Client: Which surface of the target does the binder cover?

Consultant: A helix, the strand beside it and the adjoining loops of a putative pterin-4-alpha-carbinolamine dehydratase from Micrococcaceae. All structures and outcomes here come from computation, not experiment.

Client: The target sequence is: MTDPQRKLSTAELAEAGLSGWSLTGDALTATFRTRKFSTGLEFVNRIGASAEEANHHPDLTLTYPEVSVTLSSHDVGGVTSRDVDLARTISGHASDLGVAAAE

The starting design, a 67-residue minibinder, is: GSLYKLPISFPNYKPSTIKEVAVRNAKGERLKATIEFTEEDGRPVLNLYVEVDPSDIENISITLRLR

Computed backbone of the complex, before any changes:
Amino acid sequence: MTDPQRKLSTAELAEAGLSGWSLTGDALTATFRTRKFSTGLEFVNRIGASAEEANHHPDLTLTYPEVSVTLSSHDVGGVTSRDVDLARTISGHASDLGVAAAE
Amino acid sequence: GSLYKLPISFPNYKPSTIKEVAVRNAKGERLKATIEFTEEDGRPVLNLYVEVDPSDIENISITLRLR
């Protein structure tokens, strides 16, 4: 799983152990129950910093109760290790903020 | 009623990475919003100004689509 431009199979994604993330079409998606707008904004801020460091960026939707995140590699039309690595980082930000992924 | 101009700032978001910003109300209707990019302490900041009815402030949805 080290080639950042290779589309991952469904089996490889299942083995990645991404609790709280789902494969929706050609993207990884997750929703985080931030509960307050201020927590959601801080979460989005941390995601922005990590995405810049990785040079890989998700789509984000911020509402008062939650933040939804969509990760995909448009250059390959699917999910790559870049998406998986950033998803793990994003889950780490949520954990640091005491925020759970929604089911 | 009079619309309120709601300011929201997103540090770490810059023009070269933003594909689209959309703000919607609870009915899914797109609200008027203006965007300004500034820099604070060497860090890019996306400043969003949303025109929203005060009664709807807690019911908006902000979508950032990035490149």

The first trial puts phenylalanine in place of both binder Tyr13 and Thr17. Tyr13 lies against target Val44, Gly48 and Leu60, hydrogen-bonding to the backbone of the first two; Thr17 touches target His57. How does affinity change?

Consultant: It is predicted to fall sharply. Both rings keep the packing, but position 13 loses its hydrogen bonds. The missing hydroxyl is a likely cause, though the mutations are not separated.

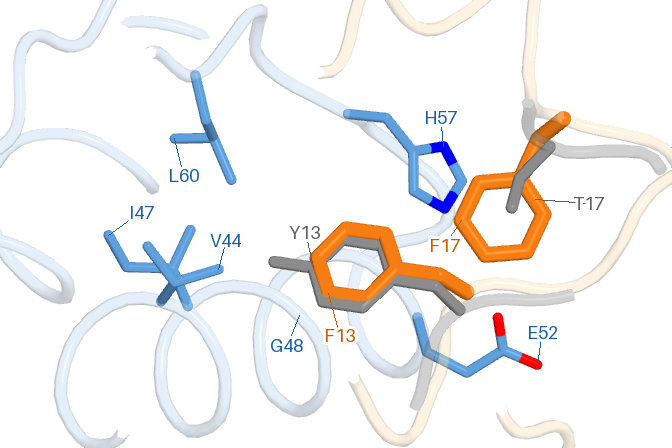
Phenylalanine in place of Tyr13 and Thr17 near target Val44, Gly48, His57 and Leu60, with old side chains gray, new ones orange and target residues blue. Throughout, dashed lines are the polar contacts of just the one model drawn; the description keeps to bonds found in a majority of the models.

Client: Next come histidine in place of loop residue Ile60 and aspartate in place of strand residue Ser61, both only grazing the target around Leu62 and Thr63. Would they impair recognition?

Consultant: Yes, severely, in the prediction. Asp61 meets target Thr63 and binder Arg65 gains a salt bridge to target Asp59, so the contacts do not explain the loss.

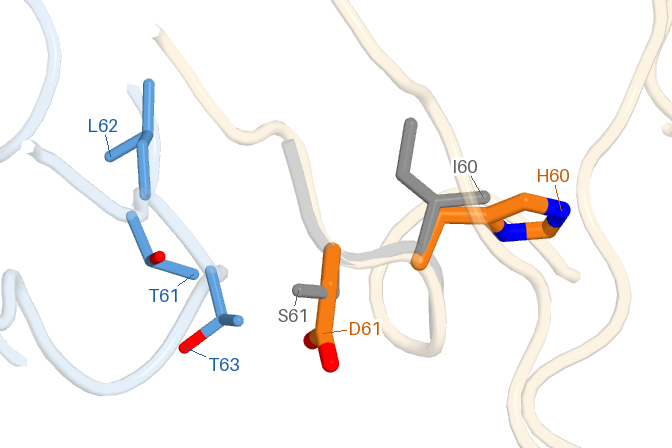
Histidine in place of Ile60 and aspartate in place of Ser61, by target Thr61, Leu62 and Thr63.

Client: Binder Ile62 pairs its backbone with target Leu62 and rests against that residue and Phe37. Is leucine in its place favourable?

Consultant: No, it is predicted to be highly unfavourable. The pairing survives, but the Phe37 contact goes, as do binder Asn12's hydrogen bonds to target Asn45. Isoleucine's branching near the backbone probably fits this spot better.

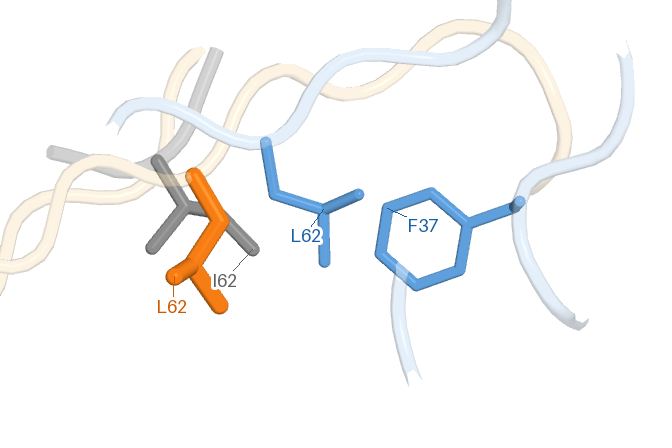
Leucine in place of Ile62, by target Phe37 and Leu62.

Client: With serine in place of Glu58, a loop residue touching target Tyr64, does the binder hold more or less avidly?

Consultant: About equally, as modelled. Serine still touches Tyr64, suggesting that this contact needs no negative charge. The starting design remains the best design so far.

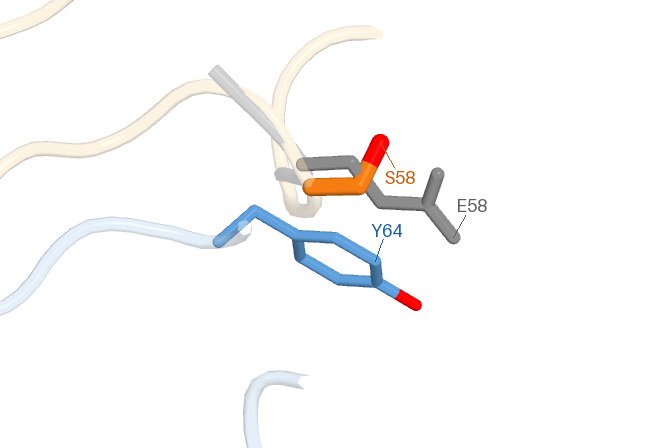
Serine in place of Glu58, by target Tyr64.

Client: Would isoleucine in place of Ala22, a strand residue with no consistent target contact, make any difference?

Consultant: Essentially none is predicted. Isoleucine makes no lasting contact either, so its extra bulk presumably has nothing on the target to grip.

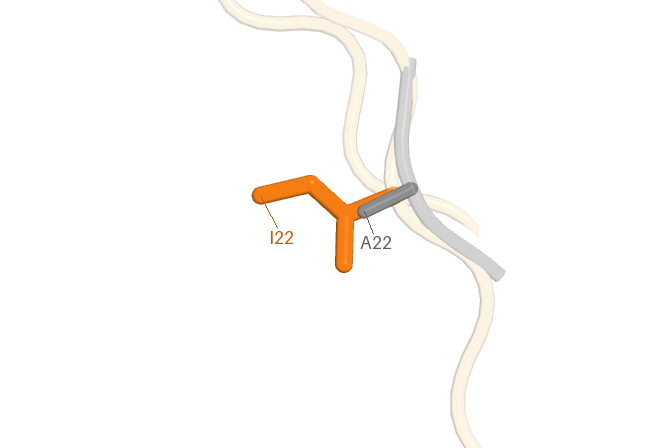
Isoleucine in place of Ala22, with no target residue near enough to draw.

Client: Ser9, in the binder's first strand, brushes target Leu41. Does aspartate in its place strengthen, weaken or preserve binding?

Consultant: It greatly weakens predicted binding. The binder shifts: Asp9 forms a backbone hydrogen bond to target Asn45, while binder Ile8 leaves target Phe37 and Leu41, and binder Phe10 leaves Leu41. Binder Leu6 and Pro7 move onto Leu41, apparently a poor exchange. A charge may be unwelcome beside this hydrophobic patch.

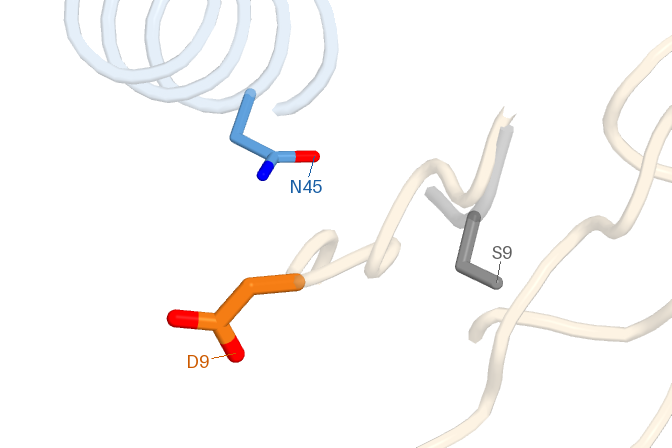
Aspartate in place of Ser9 by target Asn45, with the old binder laid onto the new pose.

Client: How does affinity respond to tyrosine in place of Ile57 and glycine in place of Ile60? These loop residues lightly touch target Tyr64 and target Leu62 and Thr63, respectively.

Consultant: It is expected to drop steeply, and no reliable bound arrangement emerges. The isoleucines may support the loop's shape, but either mutation could be responsible.

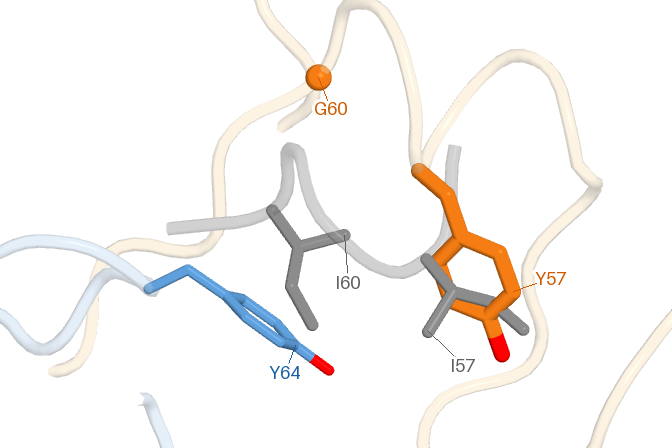
Tyrosine in place of Ile57 and glycine in place of Ile60 near target Tyr64, with the variant laid onto the earlier pose.

Client: Binder Lys14 forms a salt bridge with target Glu52, and binder Leu64 pairs its backbone with target Leu60. Would methionine in place of Lys14 and valine in place of Leu64 impair recognition?

Consultant: Yes, the predicted damage is large, and the binder cannot be placed with confidence. Methionine cannot form the salt bridge and valine has less reach than leucine; either might matter.

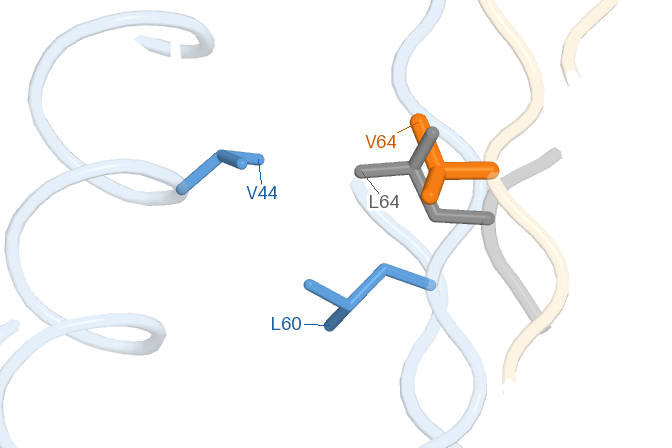
Valine in place of Leu64, by target Val44 and Leu60.

Client: Is it favourable to put isoleucine in place of Tyr13, which sits against the target helix, and methionine in place of Glu58, beside target Tyr64?

Consultant: It is computed to be very unfavourable. Met58 keeps its contact, but Ile13 only skims target Val44, and binder Asn12 loses target Gly48 and Ala49. Both variants lacking Tyr13 fare badly, which points to that residue without isolating it.

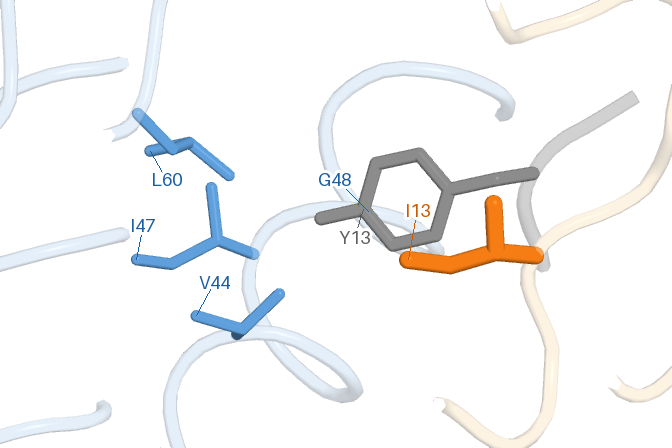
Isoleucine in place of Tyr13, by target Val44, Ile47, Gly48 and Leu60.

Client: Neither binder Leu3 nor Lys19 contacts the target consistently. Is binding more or less avid with glutamate in place of Leu3 and arginine in place of Lys19?

Consultant: It is predicted to be about the same. Glu3 stays uninvolved, while Arg19 forms a salt bridge with target Asp59. Water may compete too well for that pairing to add much.

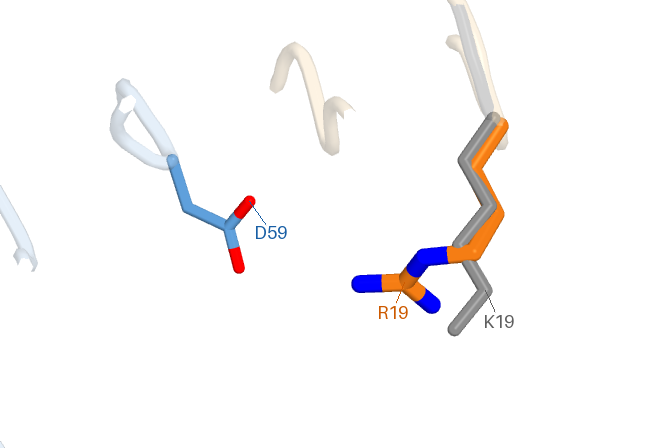
Arginine in place of Lys19, by target Asp59.

Client: Binder Phe10 nestles against target Leu41, Val44 and Leu62, and Thr17 against His57. Would tryptophan in place of Phe10 and glutamate in place of Thr17 alter binding?

Consultant: Yes, predicted binding is far weaker, with no dependable placement. Tryptophan may be too large, or glutamate may be repelled by target Glu52; the trial cannot distinguish these.

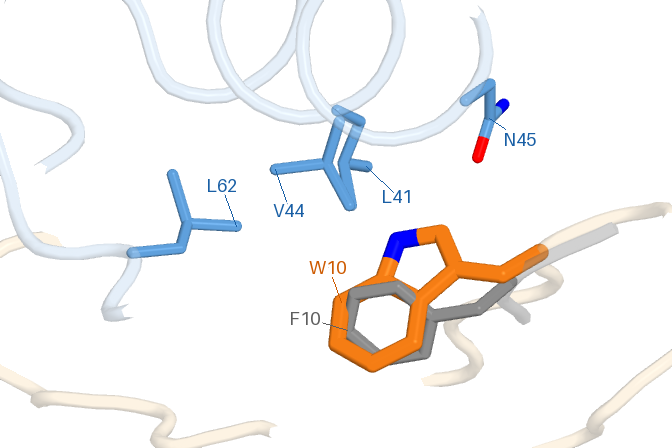
Tryptophan in place of Phe10, by target Leu41, Val44, Asn45 and Leu62.

Client: What is your estimate for valine in place of Thr17 alone, at the loop's contact with target His57?

Consultant: It strengthens predicted binding, and this becomes the best design so far. Valine keeps the contact and much the same shape, with a methyl replacing the hydroxyl. A nonpolar group probably costs less to shield from water against the histidine ring.

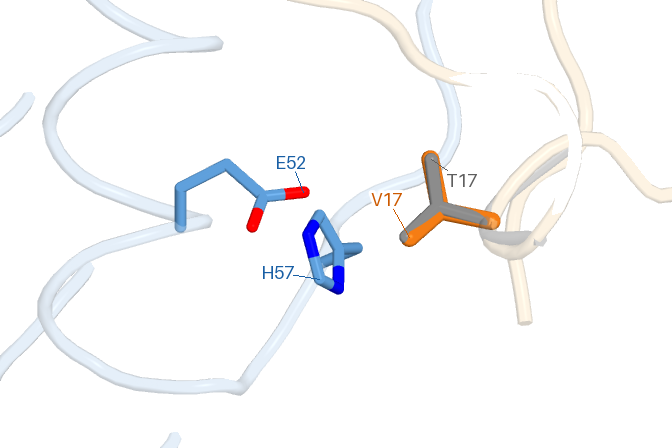
Valine in place of Thr17, by target Glu52 and His57.

Client: Carrying Val17 forward, how does affinity change with asparagine in place of Ile60, which just reaches target Leu62 and Thr63?

Consultant: The prediction is a large fall. The faint contacts remain and binder Arg65 bridges to target Asp59, while binder Asn12 loses a hydrogen bond to target Asn45. All three replacements of Ile60 appear in much poorer designs, so it may stabilise the binder's own structure.

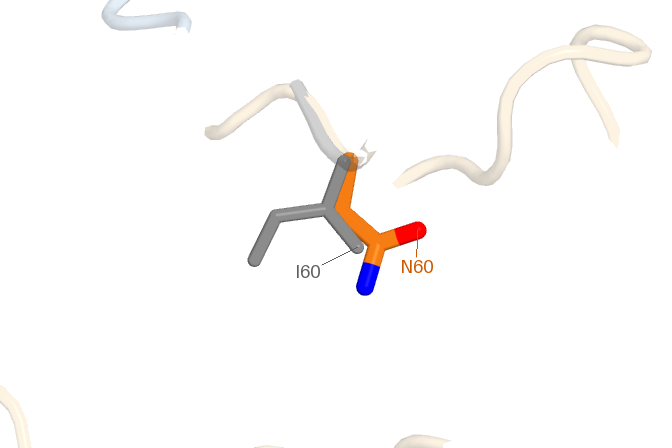
Asparagine in place of Ile60, with no target residue near enough to draw.

Client: Ser9 brushes target Leu41, and Pro11, in the same strand, leans on target Asn45. Would proline in place of Ser9 and asparagine in place of Pro11 impair recognition?

Consultant: No, recognition is predicted to improve, and both join Val17 in the best design so far. Pro9 lightly touches Leu41 and Asn45. Asn11 gains a backbone hydrogen bond to Asn45, while binder Asn12 gives up one of its two. Removing proline frees a backbone NH at 11, and adding it may stiffen position 9, but neither can take the credit alone.

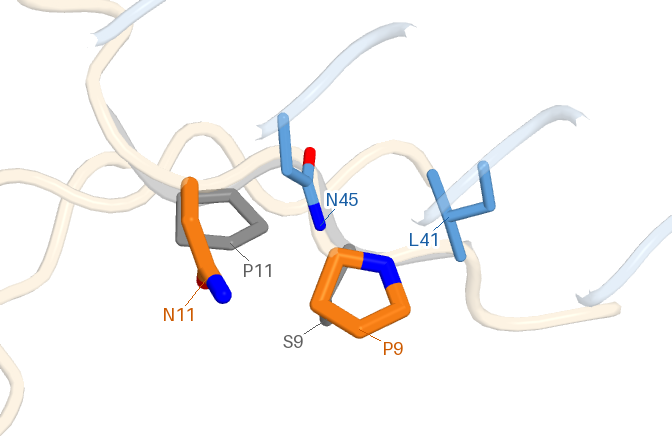
Proline in place of Ser9 and asparagine in place of Pro11, by target Leu41 and Asn45.

Client: Is it favourable to put isoleucine in place of that Asn11, bonded to target Asn45, and arginine in place of Glu58, against target Tyr64?

Consultant: The pair is predicted to be neutral and is not carried forward. Arg58 touches Tyr64, and Ile11 keeps the hydrogen bond, as one would expect of a bond made by the backbone.

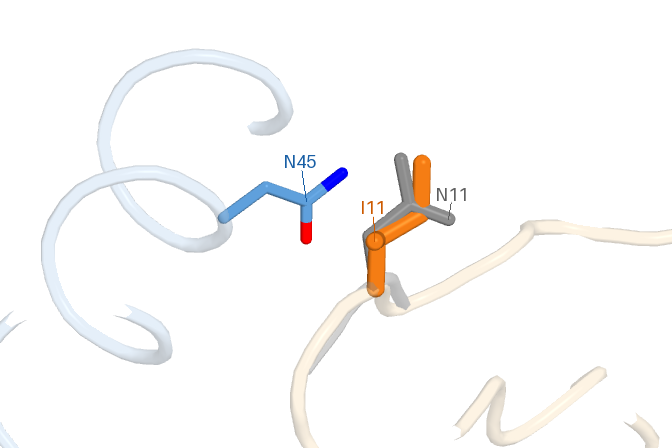
Isoleucine in place of Asn11, by target Asn45.

Client: Take serine in place of Asn11, again at target Asn45, and proline in place of Ser61, which skirts the target strand. More or less avid?

Consultant: Far less, by prediction, and no trustworthy complex forms. Proline is the likelier suspect because it can distort a strand, and this one pairs with the target, but serine may contribute.

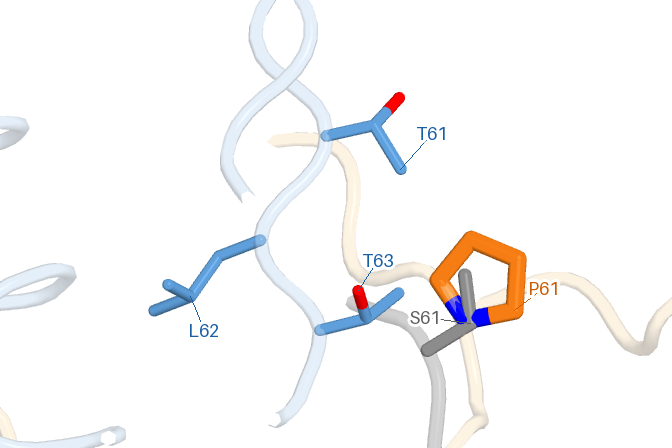
Proline in place of Ser61, by target Thr61, Leu62 and Thr63.

Client: Would alanine in place of Ser61, with its slight contacts to target Thr61, Leu62 and Thr63, bind any differently?

Consultant: Not appreciably, as modelled. The same light contacts persist, so the hydroxyl seems dispensable.

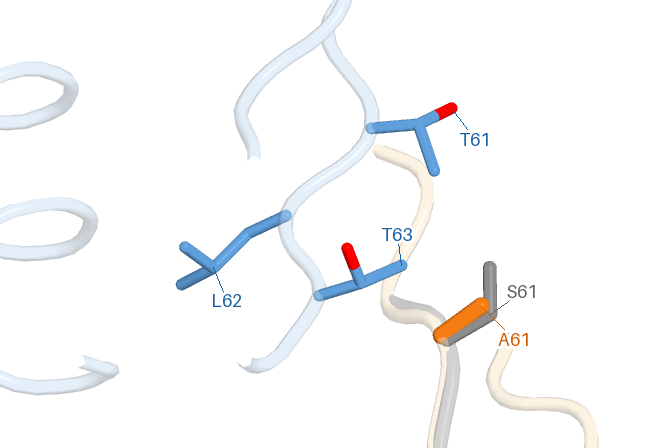
Alanine in place of Ser61, by target Thr61, Leu62 and Thr63.

Client: And does arginine in place of Glu58 alone, against target Tyr64, strengthen, weaken or preserve binding?

Consultant: It greatly weakens predicted binding. Tyr64 is still touched and a few contacts appear near target Glu52 and His57, but binder Ile8 loses target Phe37, and binder Phe10 loses target Leu41 and Val44. That lost packing may be the cause. The contacts do not explain why arginine was tolerated alongside Ile11.

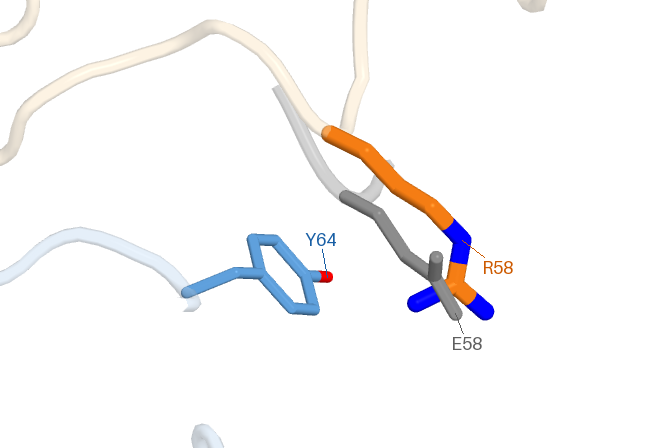
Arginine in place of Glu58, by target Tyr64.

Client: Which design is best overall?

Consultant: The one with proline in place of Ser9, asparagine in place of Pro11 and valine in place of Thr17. It is predicted to bind better than the start, with a confidently modelled interface.

Its sequence is: GSLYKLPIPFNNYKPSVIKEVAVRNAKGERLKATIEFTEEDGRPVLNLYVEVDPSDIENISITLRLR

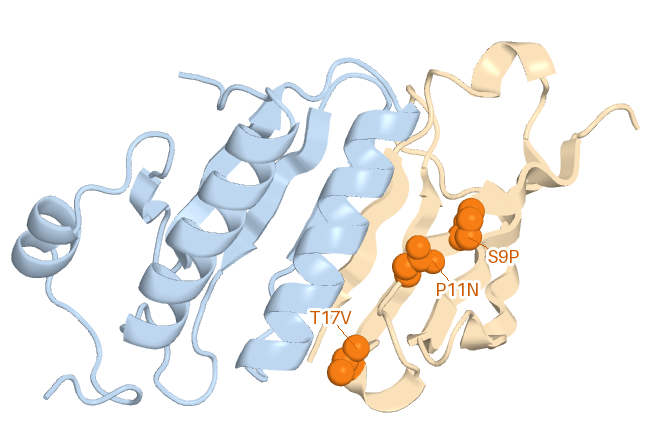
The final complex, with the target pale blue, the binder pale orange and the side chains that differ from the start as orange spheres.

Client: What does this target want from a binder?

Consultant: The predictions favour hydrophobic cover for target Phe37, Leu41, Val44 and Leu62, supplied by binder Ile8, Phe10 and Ile62. Along the target helix, they favour tyrosine at binder position 13, the pairing of Pro9 with Asn11, and a backbone hydrogen bond to target Asn45. Binder Lys14 complements target Glu52, and small, nonpolar Val17 suits target His57. Binder residues 62 to 66 run along the target strand, held by backbone hydrogen bonds.

They also favour keeping binder Ile60, despite its faint contact, and a small residue at 61. They argue against aspartate at 9, leucine at 62 and arginine at 58 on its own, and, less directly, against proline at 61. Extra salt bridges to target Asp59 bring no evident gain, least of all when the grip on the helix loosens.